The target is a phosphoesterase from Planctomycetota.

Target sequence: MKIGIMADIHDNVDNLRHAIGLFNAVGCRAVLLAGDFVSPLVVPSMRKLHGQVVACFGDNDGNQTGIAGGMKIVGVLGQPPLCWKSPDGVKFLMCHQLQDVQHCIGDAQVVIFAHTHRPSIARDRHGRLFVNPGEVAGWMFRRPSVAVYDTETGEAEIVNLPAMPPAVEIEQWA

Starting binder: MKSIKEEAKDALNVFGFIETGPEDIRRAYRDLKRAKTRDEFLENYNRLIDLAMEEFLKQLDNQ

Structure prediction before any mutation:
């Protein structure tokens, strides 16, 4: 089955809508959101996801009460780290900041993290998969992305969202 | 609202050893802070993430 993975939305509702369309088109049975919504404004769009939604908070989620209120009709929300097992038995461990799980990895098969905004897929020497889906926002790299994990293959894929328009000049560089 | 530099600084704390870790990581962080353009910043940021991820996995293996 397909598992959608996203993080670091940072209020980019347009890119969130692209991510939702992708996850629904590939038939994701669940979608894991590894934090940084950042405001409750992103939550209503997630009702359009066909799969189960499982989320944790990130470090920029300032209005946790507002986010939790909206999430009541969307899916499961908790503090990181969050354990989740797919319907076919794959063990996920989800956090926002990777160091938060350094001493509690346990028997996790797939570790989901975020925070850096950089998409990545790595394995440790035991074959455990570490996935950062990148940023839905696109504010840091201008290359917004999500990930899709396939429980049948045990592989993850980074999927780029539609290209963002050229930014207005970055003049705050100091 | 955070600048890209502030966002990246916060993001790098995810590995927990940027300031006290191996010399190659500390050197990469100095290069990141000295970047003059967005492209230089992102190049150094990506390099630092790669080094930090390698160190994280090493430390995990030593548990």
């Amino acid at each position: 089955m397909k598992i959608g993975i996203m993080a670091d939305i940072h209020d980019n509702v347009d890119n969130l809508r692209h991510a939702i369309g992708l996850f629904n088109a590939v038939g994701c049975r669940a979608v894991l959101l590894a934090g940084d919504f950042v405001s409750p404004l992103v939550v209503p769009s997630m009702r359009k996801l066909h799969g189960q939604v499982v989320a944790c908070f990130g470090d920029n989620d300032g209005n946790q009460t507002g986010i939790a209120g909206g999430m009541k009709i969307v899916g499961v929300l908790g503090q990181p780290p969050l354990c989740w097992k797919s319907p076919d038995g794959v063990k996920f461990l989800m956090c926002h900041q990777l160091q938060d799980v350094q001493h509690c990895i346990g028997d996790a098969q797939v570790v989901i993290f975020a925070h850096t905004h950089r998409p990545s897929i790595a394995r440790d020497r035991h074959g455990r998969l570490f996935v950062n889906p990148g940023e839905v926002a696109g504010w840091m790299f201008r290359r917004p992305s999500v990930a899709v994990y396939d429980t049948e293959t045990g592989e993850a894929e980074i999927v780029n969202l539609p290209a963002m328009p050229p930014a207005v000049e970055i003049e705050q560089w100091a | 609202m955070k600048s890209i530099k502030e966002e990246a600084k916060d993001a790098l704390n995810v590995f927990g050893f940027i300031e006290t870790g191996p010399e190659d990581i500390r050197r990469a962080y100095r290069d990141l802070k000295r970047a003059k353009t967005r492209d230089e910043f992102l190049e150094n940021y990506n390099r630092l993430i790669d080094l930090a991820m390698e160190e994280f996995l090493k430390q995990l293996d030593n548990q």

All structures and binding outcomes here were predicted, and none were measured.

## Variant 1: D10E+L60I

Binder Asp10 grazed target His115, and Leu60 rested on target Ile105 and Phe130. Taken as a pair, D10E+L60I appeared binding-neutral in the prediction, so the starting design was kept. Both new side chains made the same contacts as the old, as might be expected of such conservative changes.

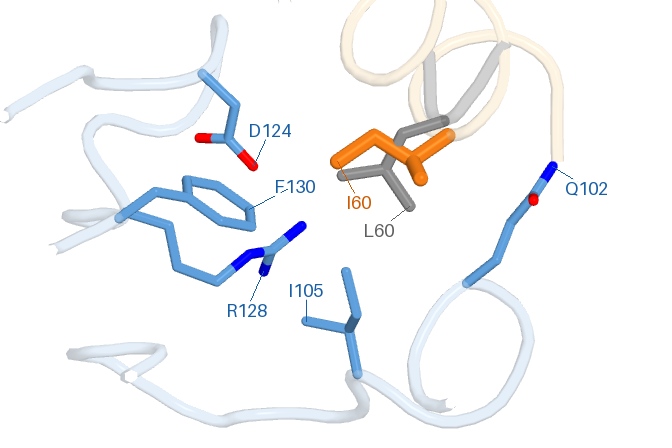
L60I near target Ile105 and Phe130, with the old side chain gray, the new one orange and target residues blue. Throughout, dashed lines are the polar contacts of just the one model drawn; the text counts only contacts that most of the models share.

## Variant 2: K36E+R38M

Binder Lys36 brushed target Trp173. Arg38 packed against that ring and hydrogen-bonded to the target's Met140 backbone. The variant's predicted affinity decreased, and it was dropped. Neither replacement held a steady contact. Losing the arginine's interactions probably outweighed any relief of its repulsion from target Arg142, though K36E may have contributed.

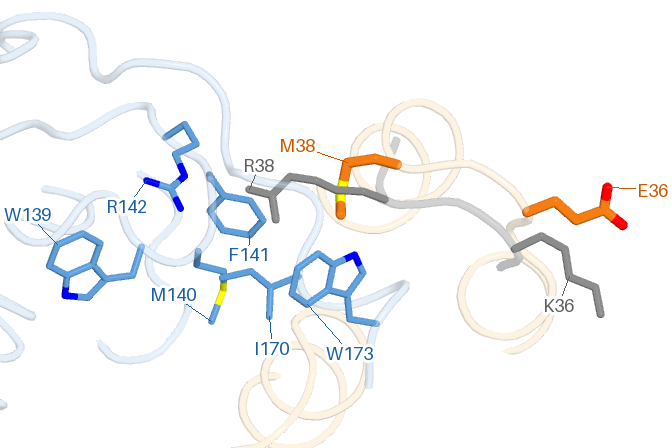
R38M and K36E near target Met140, Arg142 and Trp173.

## Variant 3: A11L+F56V

Binder Ala11 sat against target His115 and Thr116, while Phe56 covered target Leu98, Gln102 and Phe130. A11L+F56V left a far weaker predicted binder and was discarded. Leu11 lost both packing and a backbone hydrogen bond with His115, and Val56 reached only Leu98. Leucine may have been too bulky for the first helix's close approach.

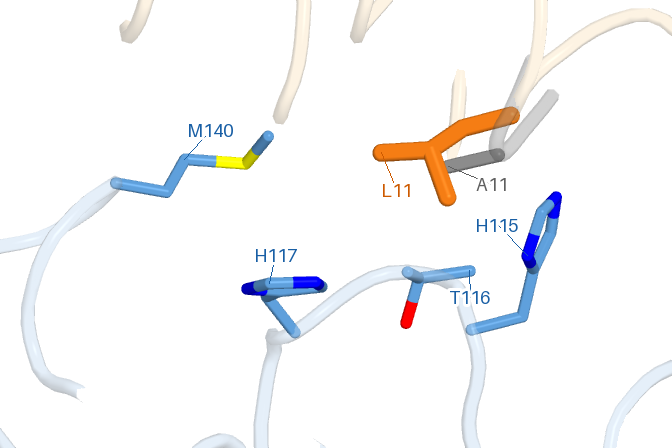
A11L beside target His115 and Thr116.

## Variant 4: I4V+G16S+N46S

Ile4, in the binder's first helix, touched target Met140 and Trp173. Loop residue Gly16 had no steady partner, and Asn46, in the third helix, skimmed target Arg118 and Phe141. Together, the mutations were predicted to favor binding greatly, and this became the best design so far. Val4 kept both contacts, Ser16 made no lasting one, and Ser46 settled against Arg118. Smaller side chains may have let the helices seat better, but no single mutation could be credited.

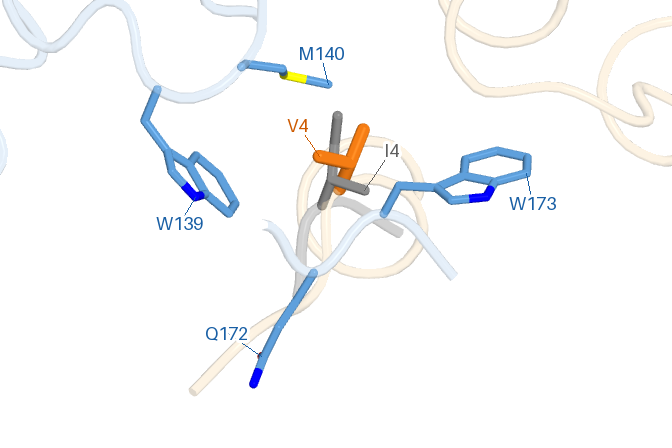
I4V beside target Met140 and Trp173.

## Variant 5: V14S+M53I

Binder Val14 lay against target Gln97 and Gln99, and Met53 against target Leu98, Phe113 and Phe130. The variant's predicted affinity increased, and both mutations were carried forward. Ser14 kept only Gln97 and Ile53 only Phe113, but new hydrogen bonds joined binder Ser16 to Gln99 and binder Arg38 to the target's Trp139 backbone. The benefit may therefore have come indirectly, through a shift in fit.

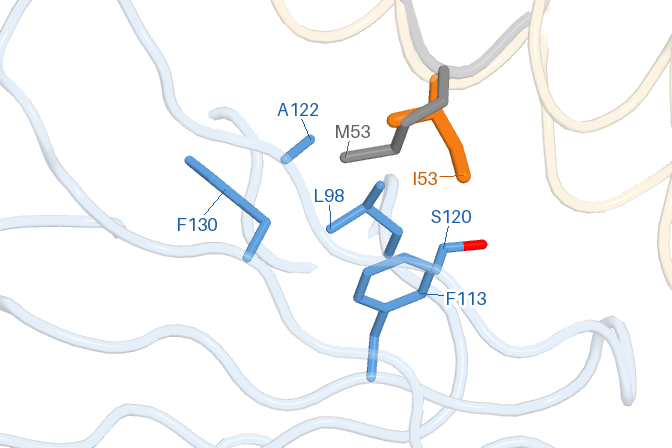
M53I among target Leu98, Phe113 and Phe130.

## Variant 6: V4I+Q63L

Binder Val4 contacted target Met140 and Trp173, and the terminal Gln63 hydrogen-bonded to target His103 and the Gln102 backbone. V4I+Q63L left an equally good predicted binder and was not adopted. Ile4 kept only Met140, while Leu63 traded hydrogen bonds for packing. The tolerated reversal hinted that I4V alone had not driven variant 4's gain.

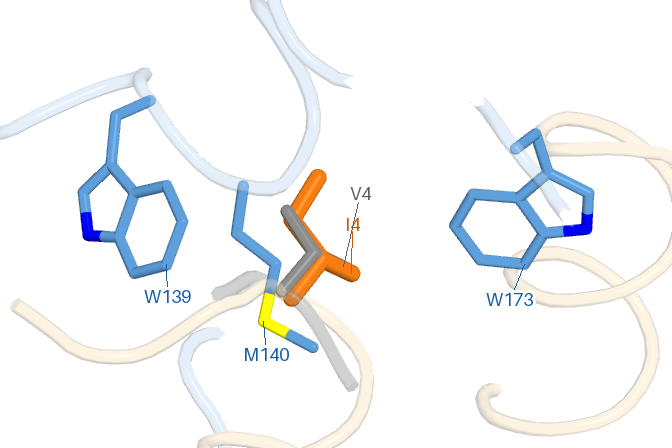
V4I near target Trp139, Met140 and Trp173.

## Variant 7: F17Y+L42K+I49V

Binder Phe17 grazed target Gln99, Leu42 lay on target Met140 and Phe141, and Ile49 met target Thr116 and Arg118. As a set, the mutations appeared binding-neutral in the prediction and were not kept. Tyr17 and Val49 preserved their contacts, which may explain the tolerance. Lys42 lost Met140, and binder Arg38 lost its hydrogen bonds to the target backbone, without evident net cost.

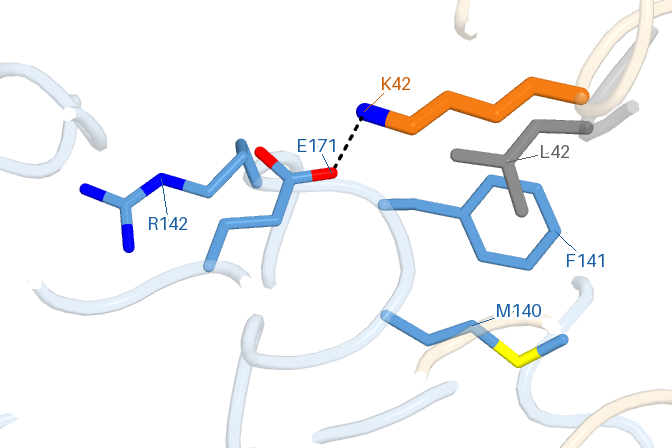
L42K beside target Met140 and Phe141.

## Variant 8: E7F+L42H

Binder Glu7 hydrogen-bonded to target His117 and leaned on Trp139, close to the target's like-charged Asp36. Binder Leu42 covered target Met140 and Phe141. Predicted affinity decreased, and the variant was set aside. Phe7 packed against His117 and Met140, His42 kept only Phe141, and binder Lys2 and Arg38 lost hydrogen bonds. The two rings may have fitted this patch poorly, though their effects could not be separated.

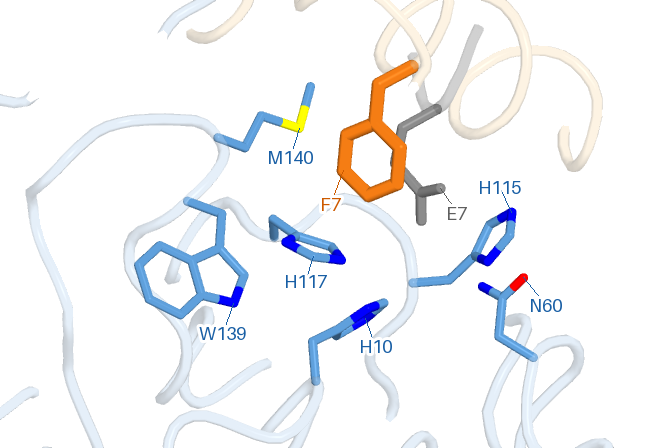
E7F near target His117, Trp139 and Met140.

## Variant 9: S3T+K5R

Binder Ser3 lightly touched target Trp139, while Lys5 lay along target Trp173 and hydrogen-bonded to its backbone. S3T+K5R left predicted binding about as strong and was not retained. Thr3 stayed peripheral. Arg5 lost the hydrogen bond but kept the packing, suggesting that either long cationic side chain could suit the tryptophan.

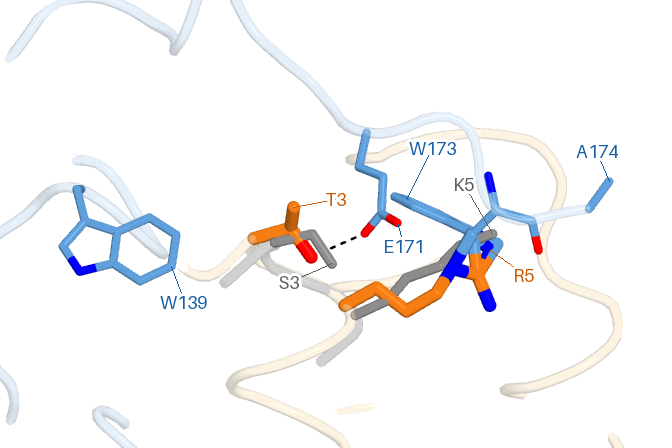
K5R and S3T near target Trp139, Glu171 and Trp173.

## Variant 10: F56V+D61K

Binder Phe56 spanned target Leu98, Gln99, Gln102 and Phe130. Binder Asp61 formed a salt bridge with target Arg125, near the target's acidic Asp124. Taken together, the mutations were predicted to be binding-neutral and were passed over. Val56 kept only Leu98, which binder Ile53 now also reached, and Lys61 lost both the bridge and the repulsion. This pointed to A11L as the likelier problem in variant 3, although the background differed.

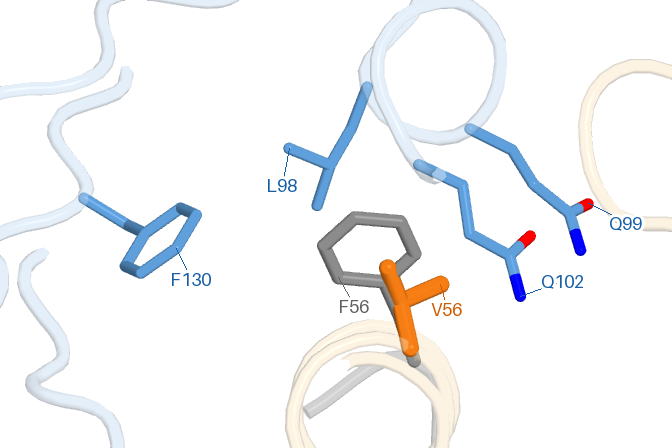
F56V among target Leu98, Gln99, Gln102 and Phe130.

## Variant 11: V4Y+E7L+S46D

Binder Val4 touched target Met140 and Trp173, Glu7 hydrogen-bonded to target His117, and Ser46 to target Arg118. Predicted affinity was maintained, and the best design so far stood. Tyr4 and Leu7 both packed against target Met140 and Phe141, while Asp46 formed salt bridges with target Arg118 and Arg143. Glu7 thus seemed replaceable, although these new contacts may have offset its loss.

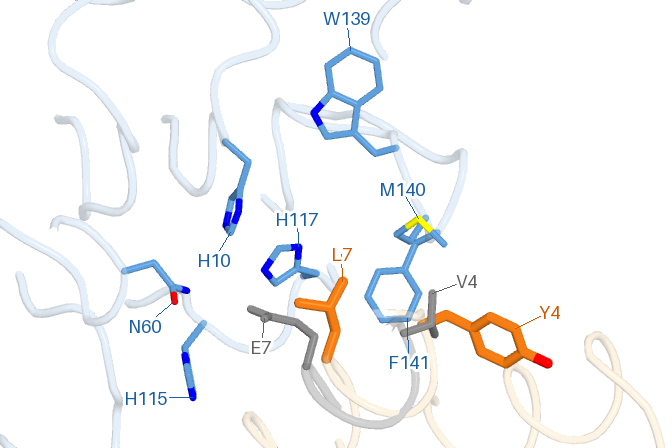
E7L and V4Y near target His117, Met140 and Phe141.

## Variant 12: S14N+F41Y+I49F

Binder Ser14 met target Gln97, Phe41 met target Trp173, and Ile49 sat against target Thr116 and Arg118. The mutations left a weaker predicted binder and were rejected. Asn14 added target His115, Tyr41 kept Trp173, and Phe49 lost Arg118. Binder Ser16 also lost its hydrogen bonds to target Gln99, and Ala11 its packing against His115. The added bulk may have displaced the binder.

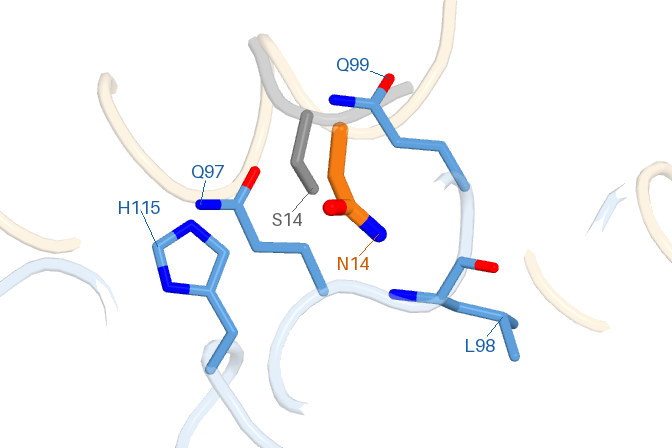
S14N near target Gln97, Gln99 and His115.

## Variant 13: K2N+F15L

In the binder's loops, Lys2 hydrogen-bonded to target Asn60, and Phe15 skimmed target Leu98, Gln99 and Thr116. As a pair, the mutations were predicted to disfavor binding and were dropped. Asn2 had no stable partner, Leu15 rested on Gln99, and binder Phe56 lost target Phe130. Asparagine was probably too short to reach Asn60, but variant 11 had tolerated losing that bond, so the cause remained uncertain.

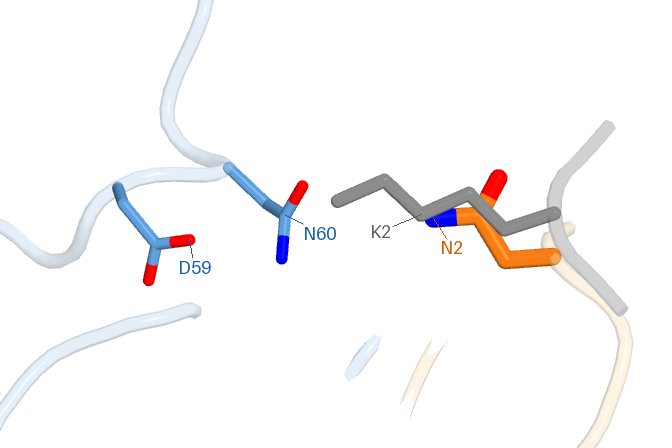
K2N near target Asp59 and Asn60.

## Variant 14: T37S+S46D+I49L

Binder Thr37 hydrogen-bonded through its backbone to target Trp173. Ser46 and Ile49 both contacted target Arg118, with Ile49 also on target Thr116. The variant's computed affinity held steady, and it was not adopted. Ser37 and Leu49 kept their contacts, and Asp46 formed a salt bridge with Arg118. Binder Arg38 lost its bridge to target Glu171, possibly cancelling any gain.

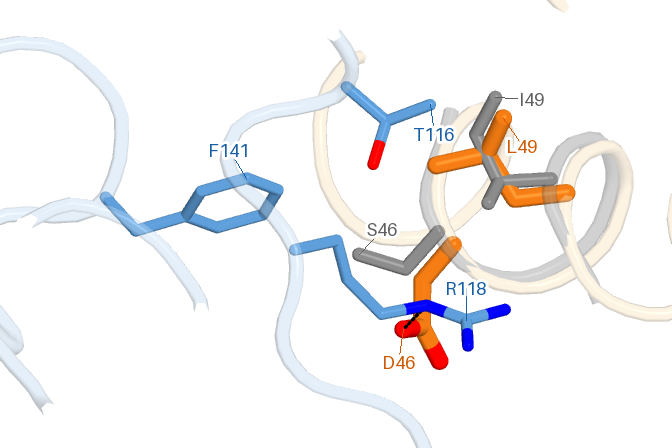
S46D and I49L beside target Thr116, Arg118 and Phe141.

## Variant 15: S3N+F41M

Binder Ser3 brushed target Trp139, and Phe41 packed against target Trp173. S3N+F41M left a far weaker predicted binder and was discarded. Neither new residue held a steady contact, and binder Lys2 and Ser16 lost their hydrogen bonds. Because Ser3 had been marginal, lost aromatic packing at position 41 was the likelier cause, though it was not isolated.

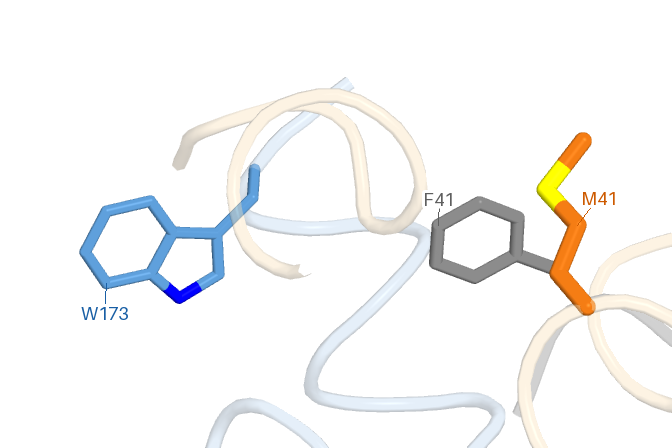
F41M beside target Trp173.

## Variant 16: K2T+K5H+S46D

Binder Lys2, Lys5 and Ser46 hydrogen-bonded to target Asn60, Trp173 and Arg118, respectively. In combination, the mutations were predicted to disfavor binding and were not kept. Thr2 only grazed target Met140, His5 kept packing without its hydrogen bond, and Asp46 bridged target Arg118 and Arg143. Since S46D had appeared in two neutral variants, replacing the lysines probably did the harm.

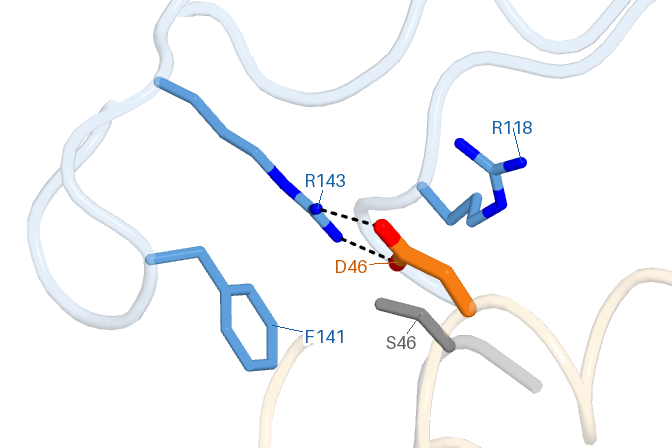
S46D near target Arg118, Phe141 and Arg143.

## Variant 17: K5R+T37S

Binder Lys5 and the backbone of Thr37 both hydrogen-bonded to target Trp173. The variant's predicted affinity was maintained, leaving the best design so far in place. Arg5 retained only packing, and Ser37 kept the backbone bond, which presumably did not need threonine's methyl group.

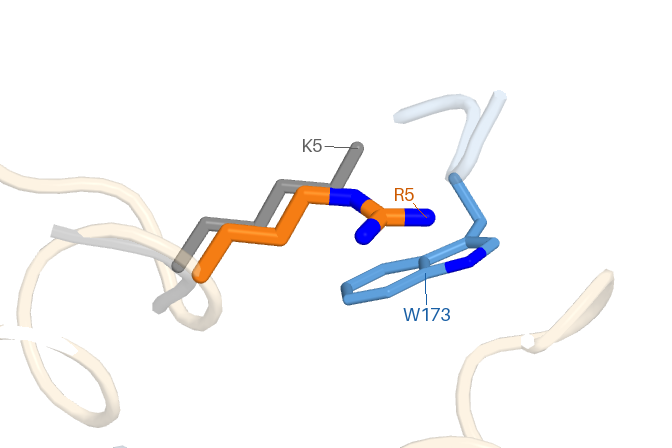
K5R beside target Trp173.

## Variant 18: S16Y+Y45M+D61Q

Binder Ser16 hydrogen-bonded to target Gln99, and Asp61 paired with target Arg125. Binder Tyr45 bonded to the target's Thr116 backbone while covering Met140 and Phe141. The mutations left a far weaker predicted binder and were rejected. Tyr16 merely brushed target Gln102, Met45 kept only Phe141, and Gln61 exchanged its salt bridge for a backbone hydrogen bond. Losing the Gln99 bonds or the Arg125 bridge had been tolerated before, making Y45M the leading suspect, although Tyr16's bulk could also have mattered.

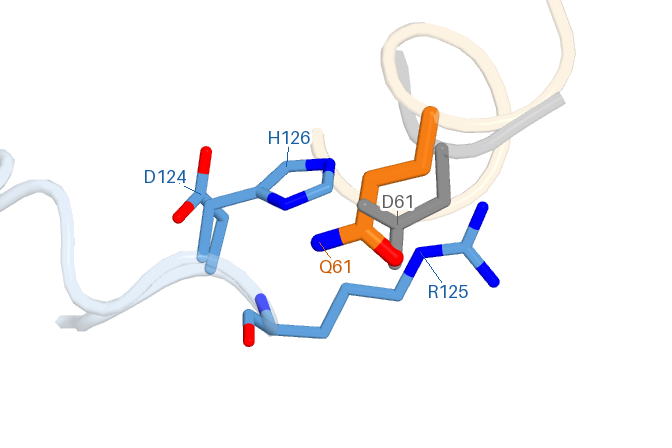
D61Q near target Asp124, Arg125 and His126.

## The best design and what the target favored

The best design overall was variant 5, carrying I4V+V14S+G16S+N46S+M53I. It was predicted to bind far better than the start, with a confidently modelled interface.

Final binder: MKSVKEEAKDALNSFSFIETGPEDIRRAYRDLKRAKTRDEFLENYSRLIDLAIEEFLKQLDNQ

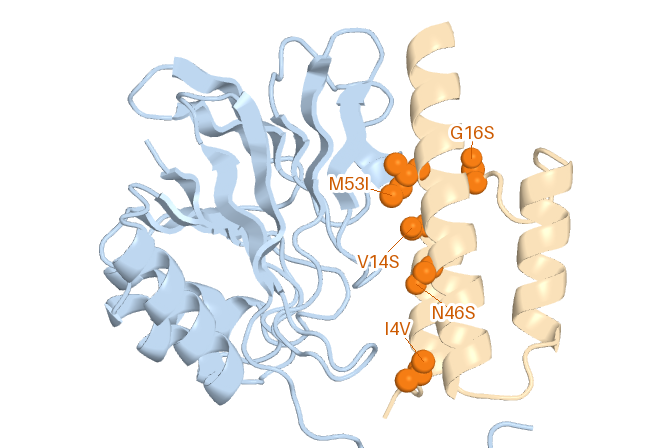
The final complex, with the target pale blue, the binder pale orange and side chains that differ from the start as orange spheres.

Mutations always came in groups, so preferences at single positions remained inferences. The predictions favored aromatic binder residues against the target's Met140, Phe141 and Trp173 patch: phenylalanine at 41 and tyrosine at 45, which could both pack and hydrogen-bond. Around that patch and target Asn60, they favored long cationic side chains at binder positions 2, 5 and 38.

The favored designs also had alanine at 11 against target His115, serines at 14 and 16 by target Gln97 and Gln99, and serine or aspartate at 46 facing target Arg118. Aliphatic residues suited 49, and isoleucine suited 53 against target Phe113. Binder positions 4, 60, 61 and 63 tolerated the changes in neutral variants, while 7, 42 and 56 gave mixed results.

The predictions argued against methionine at 41 or 45, shortening the cationic residues, and adding bulk at 11, 16 or 49. Extra salt bridges brought no evident net gain, and both predicted improvements came from modest substitutions that probably refined the fit.